# A nanobody against a Pseudomonas lipoprotein

A surface that mixes greasy and charged side chains sets a binder two jobs at once. It must cover the nonpolar atoms closely, and it must compensate any charged group that it cuts off from water. This site on a Pseudomonas lipoprotein is such a surface, with hydrophobic residues on β-strands and acidic and basic ones nearby.

The target sequence, which may be one domain of the protein, is: MKFKTLSTLLLSTAMLAGCDHPNKPDVTILPGVVLTVKVNHIGDTLIGEFLPATSTQSIFEQVQASVSAELIKGKCAVGFPLTWDAKSKRHYASVGVISCDGIERIEAPVTLVESSTRMNGLPGLALGDEILVLFTKQTHVK

The starting binder, a 114-residue nanobody, is: QVQLVESGGGLVQAEGSLRLSCLVSGDISAYLYMGWYRQAPGKQREFVARIGNLGSTKYADSVRGRFTISKDNSKKTLYLQMGSLQPEDTAVYYCRLDLFDSYWGQGTQVTVSS

Here is the predicted structure of the unmutated complex.
Amino acid sequence: MKFKTLSTLLLSTAMLAGCDHPNKPDVTILPGVVLTVKVNHIGDTLIGEFLPATSTQSIFEQVQASVSAELIKGKCAVGFPLTWDAKSKRHYASVGVISCDGIERIEAPVTLVESSTRMNGLPGLALGDEILVLFTKQTHVK
Amino acid sequence: QVQLVESGGGLVQAEGSLRLSCLVSGDISAYLYMGWYRQAPGKQREFVARIGNLGSTKYADSVRGRFTISKDNSKKTLYLQMGSLQPEDTAVYYCRLDLFDSYWGQGTQVTVSS
């Protein structure tokens, strides 16, 4: 076995595989997909990051896991303009805005879901909270 | 509304360095991405560098490897470290914050002499 030939192959492969390639996601999010978001900022807009799926027991959950993995790889942040409803005492959003590597702005129709009750809207907000985001229409992150 | 104040511009000789700062009146973690643009006399404003809320970066090809964008959330400040400056980098530099709308600073002049 020639050591020099093996080293040349490894160096070429490593440079092509990892050098300066953007982690730009290219994923389609189907309606009904629910992703987990960690809350990083609270104001008139809630800003967060996507978390890995917590379950892959079903094919649908495996799809959700694949989508979240792509968004995490792309360093995608998401923002939700909040509205307050005094009757329900909950925060709502109907749109999320996603920004990733190489992607400035993708608007997605969503609803926010409280993870513990699966009810629409969030009754409270704290940094580090894990919330569910239901995508209500097909969204292309590209 | 939010205000952005650029500083750190000035006159520098070619191959020199400058660091631009953009002080933000509000919390910069409230924005999805933020960046630097520049406009030379008689030219359209052009993209220089962008940093996302989670730290992703993008650079114009003309500045890649010479400029570095960064942010400090605790100081409410966006930075552009500019190295190996050339006369063609001469422009007014603007910072920008992005969420649903874009918010701009008033700009700071950078002049690179040959």

Numbering runs sequentially along each chain and follows no antibody scheme. Every structure and binding effect here is a computer prediction, not a measurement. Each trial makes one or two swaps in the reference, the best design so far, and is compared with it.

At the start, the nanobody's CDR1 loop meets the target's His41 and a hydrophobic patch around Ile47. CDR2 reaches from the target's Glu49 to Glu104, and CDR3 lies by its Thr45, Pro81 and Arg105.

## CDR1 and the strand surface

What happens when CDR1 takes Ala30Tyr and Leu32Thr together? The variant is a far poorer predicted binder, and no reliable pose emerges. In the reference, Ala30 rests against the target's His41, while Leu32 covers its Ile47, Ala77, Val78 and Val97. Tyrosine may crowd the histidine, and the shorter, more polar threonine may leave the patch exposed, but the pair cannot show which matters more.

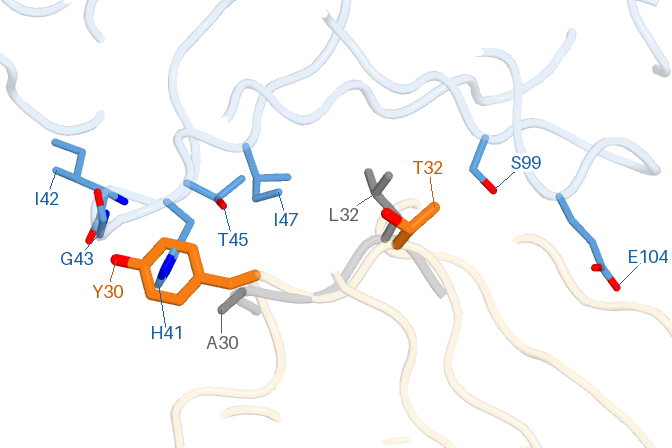
Ala30Tyr and Leu32Thr are laid onto the earlier pose near target His41 and Ile47, with old side chains gray, new ones orange and target residues blue. In every panel, a dashed line is a polar contact in that particular model; the text follows the consensus of the predictions, so the two can differ.

How does Leu32Lys fare alone? It is far inferior by the score, with no dependable placement on the target. Lysine has a long hydrocarbon stem, but it ends in a charge. The four target side chains that Leu32 touches are all nonpolar, so that charge would probably give up water without finding a partner.

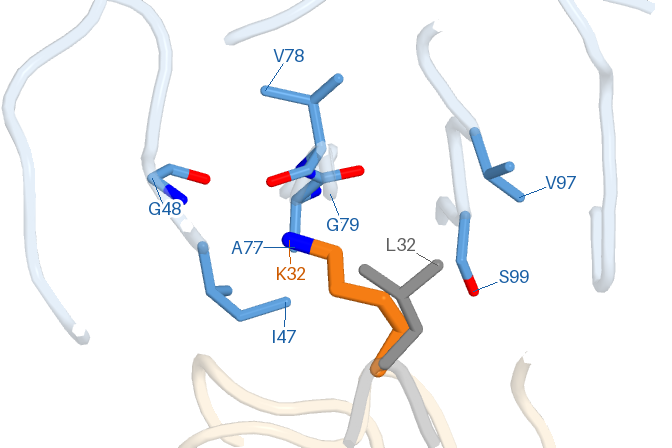
Leu32Lys is overlaid on the earlier pose among target Ile47, Ala77, Val78 and Val97.

What about Ala30Phe in CDR1 with Leu99Gln in CDR3? A far poorer predicted binder results, and its pose is uncertain. The binder's Leu99 leans on the target's Thr45 and makes a backbone hydrogen bond to Arg105, a bond that glutamine could in principle keep. A second aromatic ring at position 30 raises the suspicion of crowding beside the target's His41, though neither swap is isolated.

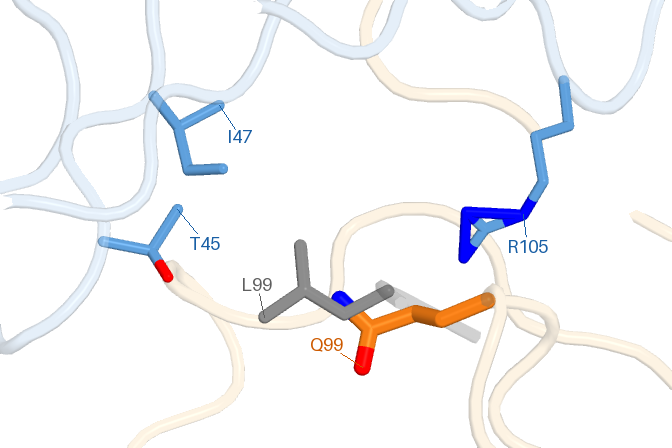
Leu99Gln is shown on the earlier pose with target Thr45, Ile47 and Arg105.

Where does pairing Asp27Ile in CDR1 with Ser56Tyr in CDR2 lead? By the score it is far inferior, and the complex cannot be modelled with confidence. Isoleucine cannot make the side-chain hydrogen bonds available to Asp27, which bonds to the target's His41. Tyrosine adds a ring where Ser56 touches the target's Lys75 and Asp101. Either change could be responsible.

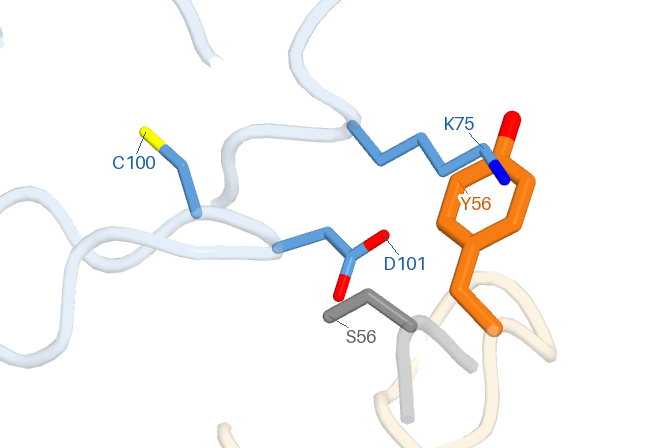
Ser56Tyr appears beside target Lys75, Cys100 and Asp101.

## CDR2 and the neighbouring loops

What does Leu54Ser do in CDR2? It makes a far poorer predicted binder with no trustworthy pose. Leu54 lies against the target's Glu49 and Ala77. Serine might seem a natural neighbour for a glutamate, but it is short and probably gives up the nonpolar contact that leucine supplies.

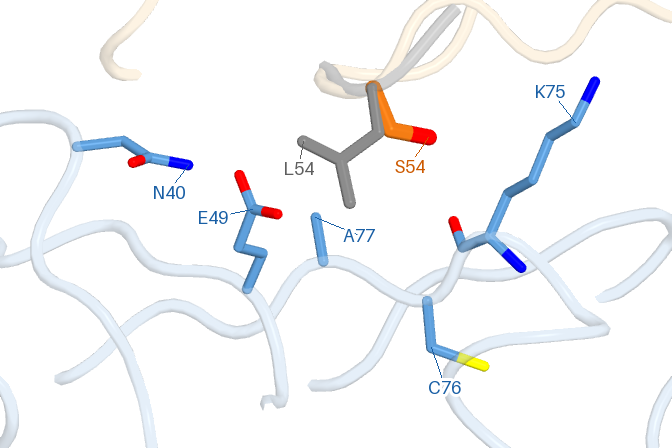
Leu54Ser is placed on the earlier pose near target Glu49, Lys75 and Ala77.

How do two hydrophobic replacements, Leu32Met and Leu54Trp, compare with the leucines? The pair is far inferior by the score and yields no convincing complex. Both leucines touch the target's Ala77. Methionine is unbranched and more flexible, and tryptophan is much bulkier, so the result suggests that shape matters as well as greasiness at one or both positions.

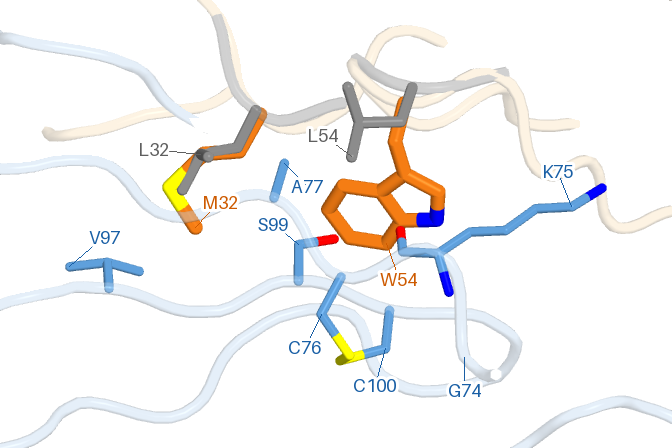
Leu32Met and Leu54Trp are overlaid on the earlier pose around target Lys75, Ala77 and Val97.

And if CDR2 takes both Arg50Asp and Leu54Val? This is a far poorer predicted binder, without a settled pose. Arg50 forms a salt bridge with the target's Glu104, and aspartate would turn that attraction into repulsion. Valine also shortens the reach toward the target's Glu49 and Ala77. The charge reversal is a plausible cause, but it is not tested alone.

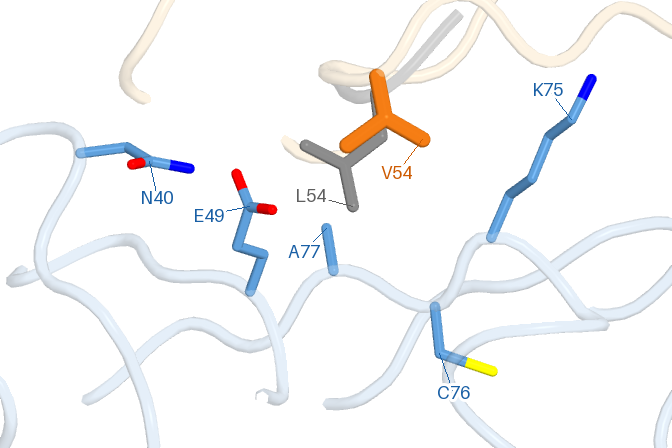
Leu54Val is drawn on the earlier pose with target Glu49, Cys76 and Ala77.

What comes of two conservative swaps, Leu54Met in CDR2 and Phe100Tyr in CDR3? The score rates the variant far inferior, and its placement is unreliable. The binder's Phe100 sits on the target's Thr45, Pro81 and Val97, where an added hydroxyl may be hard to accommodate. Methionine may also fit less well than leucine against the target's Ala77. Chemical similarity does not guarantee a similar fit.

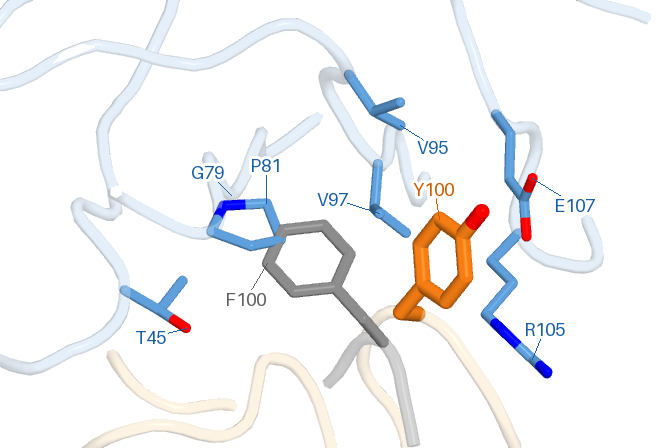
Phe100Tyr is seen with target Thr45, Pro81, Val97 and Arg105.

Back in CDR1, what is the effect of Ser29Gly? The design becomes a far poorer predicted binder, with no credible pose. Ser29 hydrogen-bonds to the target's His41, but that one bond need not explain so large a drop. Glycine also frees the backbone, which may loosen the loop that carries Leu32.

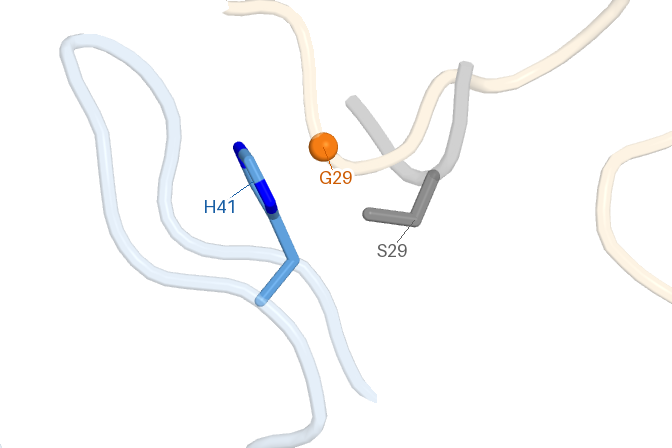
Ser29Gly is shown next to target His41.

How does the same residue do in CDR2, as Leu54Gly? It proves far inferior by the score, again without a firm pose. No side chain remains to meet the target's Glu49 and Ala77. Together with the serine result, this suggests that leucine fills a space that needs filling.

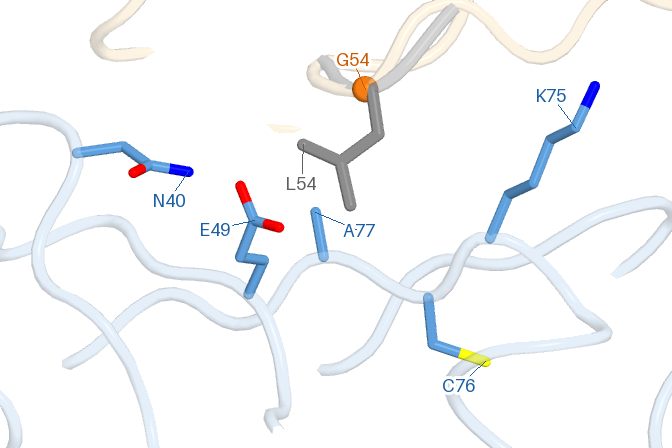
Leu54Gly is laid onto the earlier pose near target Glu49, Lys75 and Ala77.

What if that position takes a charge, with Leu54Glu? The outcome is a far poorer predicted binder whose pose is in doubt. Glutamate is about as large as leucine, but it would bring a carboxylate toward the target's Glu49. Like charges and the loss of nonpolar surface could both contribute. The starting design is still the reference.

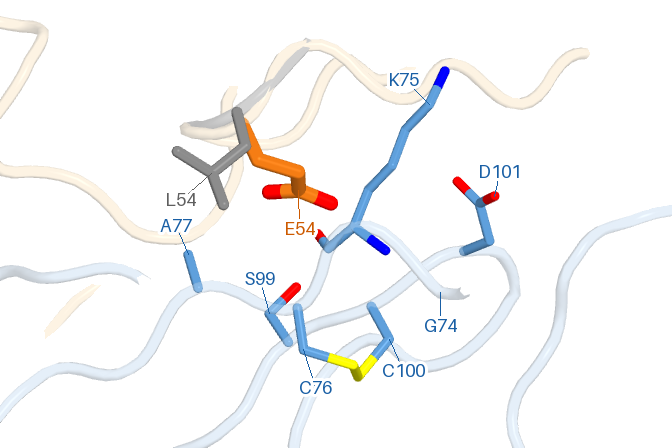
Leu54Glu is overlaid on the earlier pose near target Lys75, Ala77 and Asp101.

## CDR3 and the His41 edge

What does Phe100Leu do in CDR3? It is superior by the score and becomes the reference. Leucine keeps the contact with the target's Pro81 but loses those with Thr45 and Val97, along with the backbone bond to Arg105. Elsewhere, the binder's Thr57 gains a backbone hydrogen bond to the target's His21, and its Arg64 meets Asp20, while Asp27 and Ser29 lose their bonds to His41. The smaller side chain may let the nanobody settle differently, since the local contacts alone do not explain the gain.

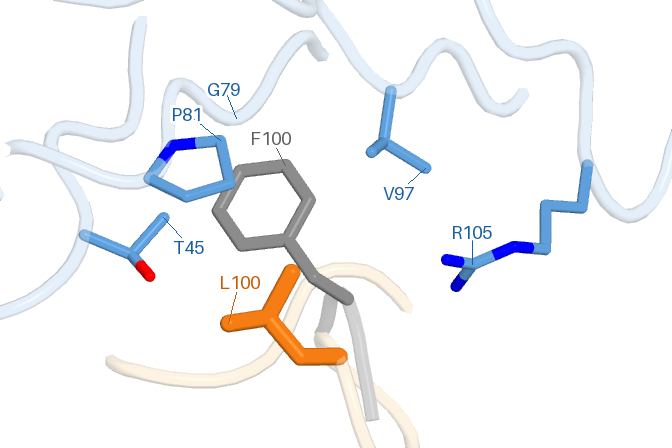
Phe100Leu appears among target Thr45, Pro81, Val97 and Arg105.

How do Ala30Ser and Leu100Trp fare in this new reference? They give a far poorer predicted binder that cannot be placed reliably. Serine adds a hydroxyl where Ala30 touches the target's His41, and tryptophan puts a double ring where Leu100 touches Pro81. Excess bulk at position 100 would fit the preceding trial, although serine may share the blame.

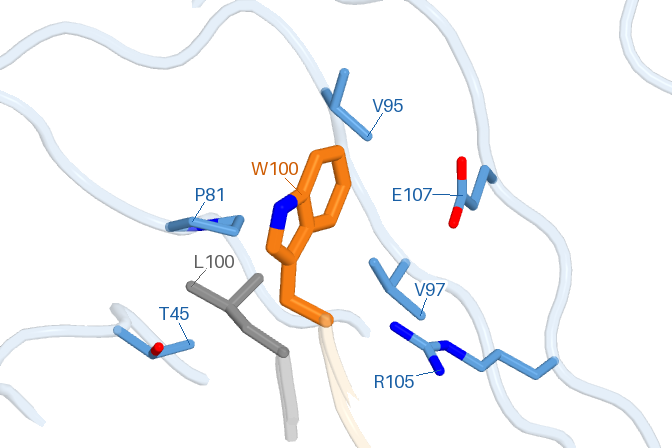
Leu100Trp is shown with target Thr45, Pro81, Val97 and Arg105.

What follows from two polar swaps, Leu54Gln and Leu100Asp? This variant is far inferior by the score, with no well-defined complex. Each replaces a leucine that meets a nonpolar target residue, Ala77 in one case and Pro81 in the other. Polar groups probably cost more to bury there, though the two effects cannot be separated.

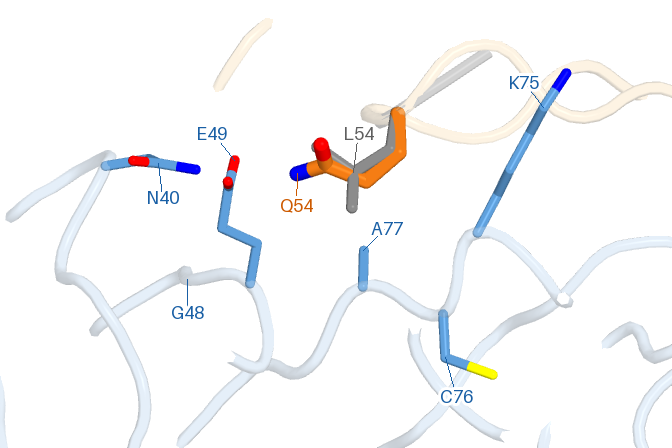
Leu54Gln is placed on the earlier pose beside target Glu49, Lys75 and Ala77.

What happens when CDR1 takes Asp27Pro and Ser29Glu? The pair makes a better predicted binder and is carried forward. Both positions only graze the target's His41 before and after, as position 29 does Ile47. The contact changes lie elsewhere: the binder's Leu32 gains packing against the target's Ile47, Asn53 meets Ala77, and Leu100 recovers the backbone bond to Arg105. The links from Thr57 to the target's His21 and from Arg64 to Asp20 drop away. Proline may steady the loop, but neither swap can claim the credit alone.

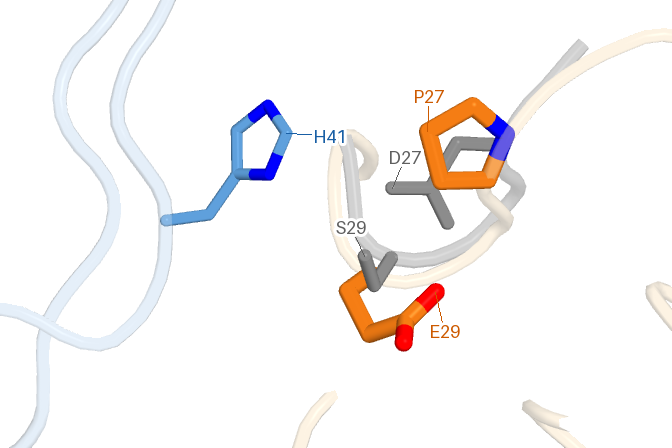
Asp27Pro and Ser29Glu are drawn near target His41.

## The charged rim

How does Ser56Trp in CDR2 combine with Leu99Lys in CDR3? The result is far superior by the score, and it takes over as the reference. Trp56 keeps serine's contacts with the target's Lys75 and Asp101, adds packing on Cys100 and hydrogen-bonds to that residue's backbone. An indole suits such a spot because it offers both a broad face and an NH donor. Lys99 keeps the backbone bond to the target's Arg105 but leaves Thr45. The binder's Lys58 also gains a salt bridge to the target's Glu104, while Tyr33 loses contact with the target's Ser99. Tryptophan has the more visible role, yet the gain belongs to the pair.

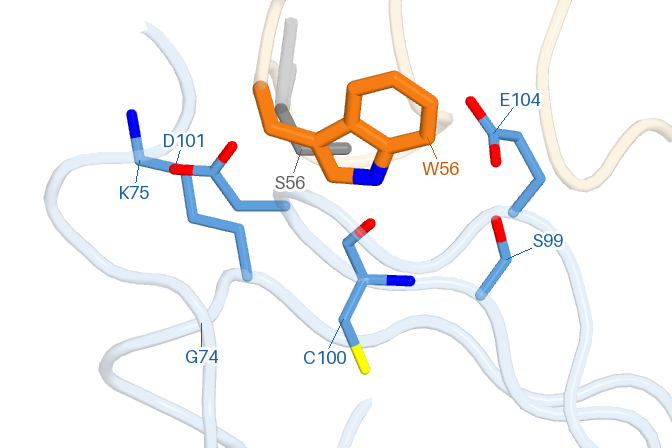
Ser56Trp is shown with target Lys75, Cys100, Asp101 and Glu104.

Where do Ala30Phe and Trp56Lys take the design? It becomes a far poorer predicted binder, and confidence in the pose is lost. Lysine might pair with the target's Asp101, but it would also approach Lys75, and it lacks the ring that covers Cys100. Phenylalanine may again crowd the target's His41, so this does not isolate the value of tryptophan.

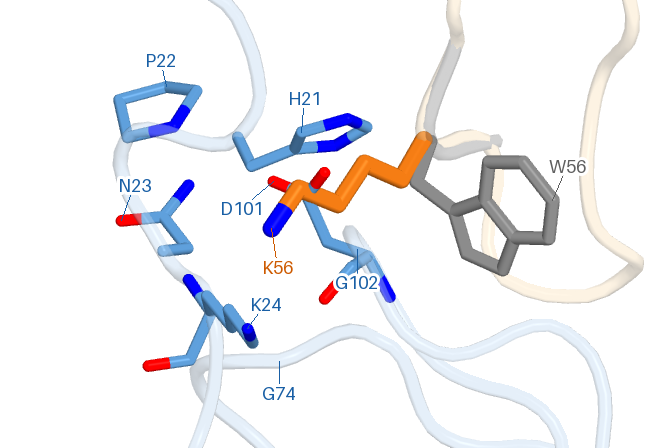
Trp56Lys is overlaid on the earlier pose near target His21, Gly74 and Asp101.

What does Lys99Gln do by itself? It is inferior by the score, so lysine stays. Gln99 keeps the backbone bond to the target's Arg105 and even restores contact with Thr45, while the binder's Arg50 loses its packing on Glu104. Lysine's charge may help near the acidic parts of the site, but it shows no salt bridge, and the contacts leave the reason unclear. Because glutamine holds a pose here, Ala30Phe looks the likelier culprit in their earlier pairing, although the background differs.

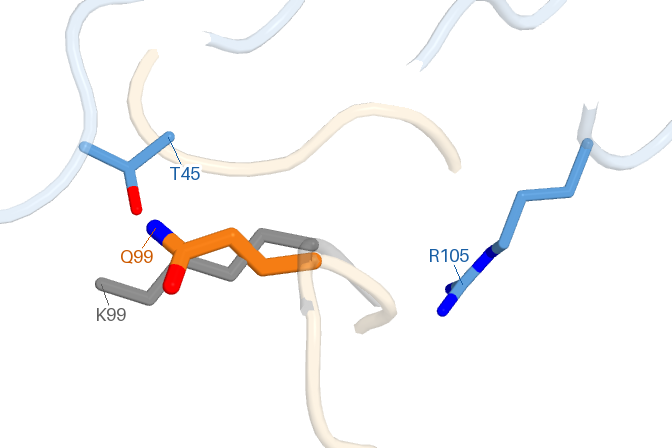
Lys99Gln is seen beside target Thr45 and Arg105.

## What the target asks of a binder

The best design carries Asp27Pro, Ser29Glu, Ser56Trp, Leu99Lys and Phe100Leu. It is a far better predicted binder than the start, and its interface is modelled with confidence.

Its sequence is: QVQLVESGGGLVQAEGSLRLSCLVSGPIEAYLYMGWYRQAPGKQREFVARIGNLGWTKYADSVRGRFTISKDNSKKTLYLQMGSLQPEDTAVYYCRLDKLDSYWGQGTQVTVSS

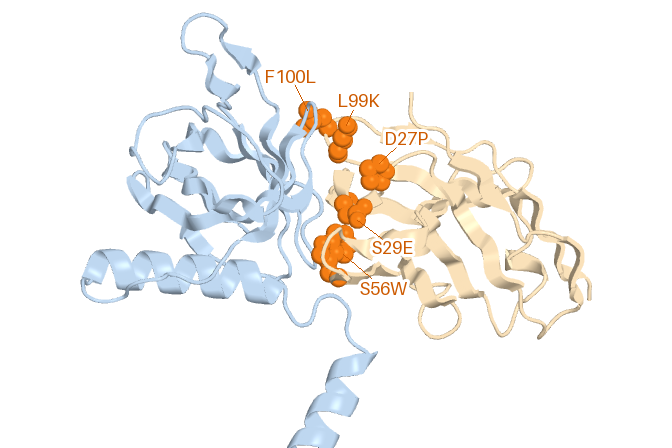
The whole final complex shows the target in pale blue and the binder in pale orange, with orange spheres for side chains that differ from the start.

The predictions favor a hydrophobic centre built from medium-sized side chains. The binder's Leu32 covers the target's Ile47, Ala77, Val78 and Val97, and its Leu54 lies against Glu49, Lys75 and Ala77. At binder position 100, leucine is preferred to phenylalanine beside the target's Pro81. Alanine remains the safest choice at position 30, though its replacements all come paired with other swaps.

Around that centre, the predictions favor positive charge from the binder's Arg50 and Lys58 facing the target's Glu104, and in the final model Arg64 pairs with the target's Asp20. Trp56, packing on the target's Cys100 and bonding to its backbone, is favored together with Lys99, which is preferred to glutamine. Pro27 and Glu29 are likewise supported only as a pair.

The clearest things to avoid are lysine at binder position 32, small or acidic residues at 54 and glycine at 29. On weaker evidence from paired swaps, the predictions also disfavor aromatic bulk at 30, an acid at 50, and large or charged side chains at 100.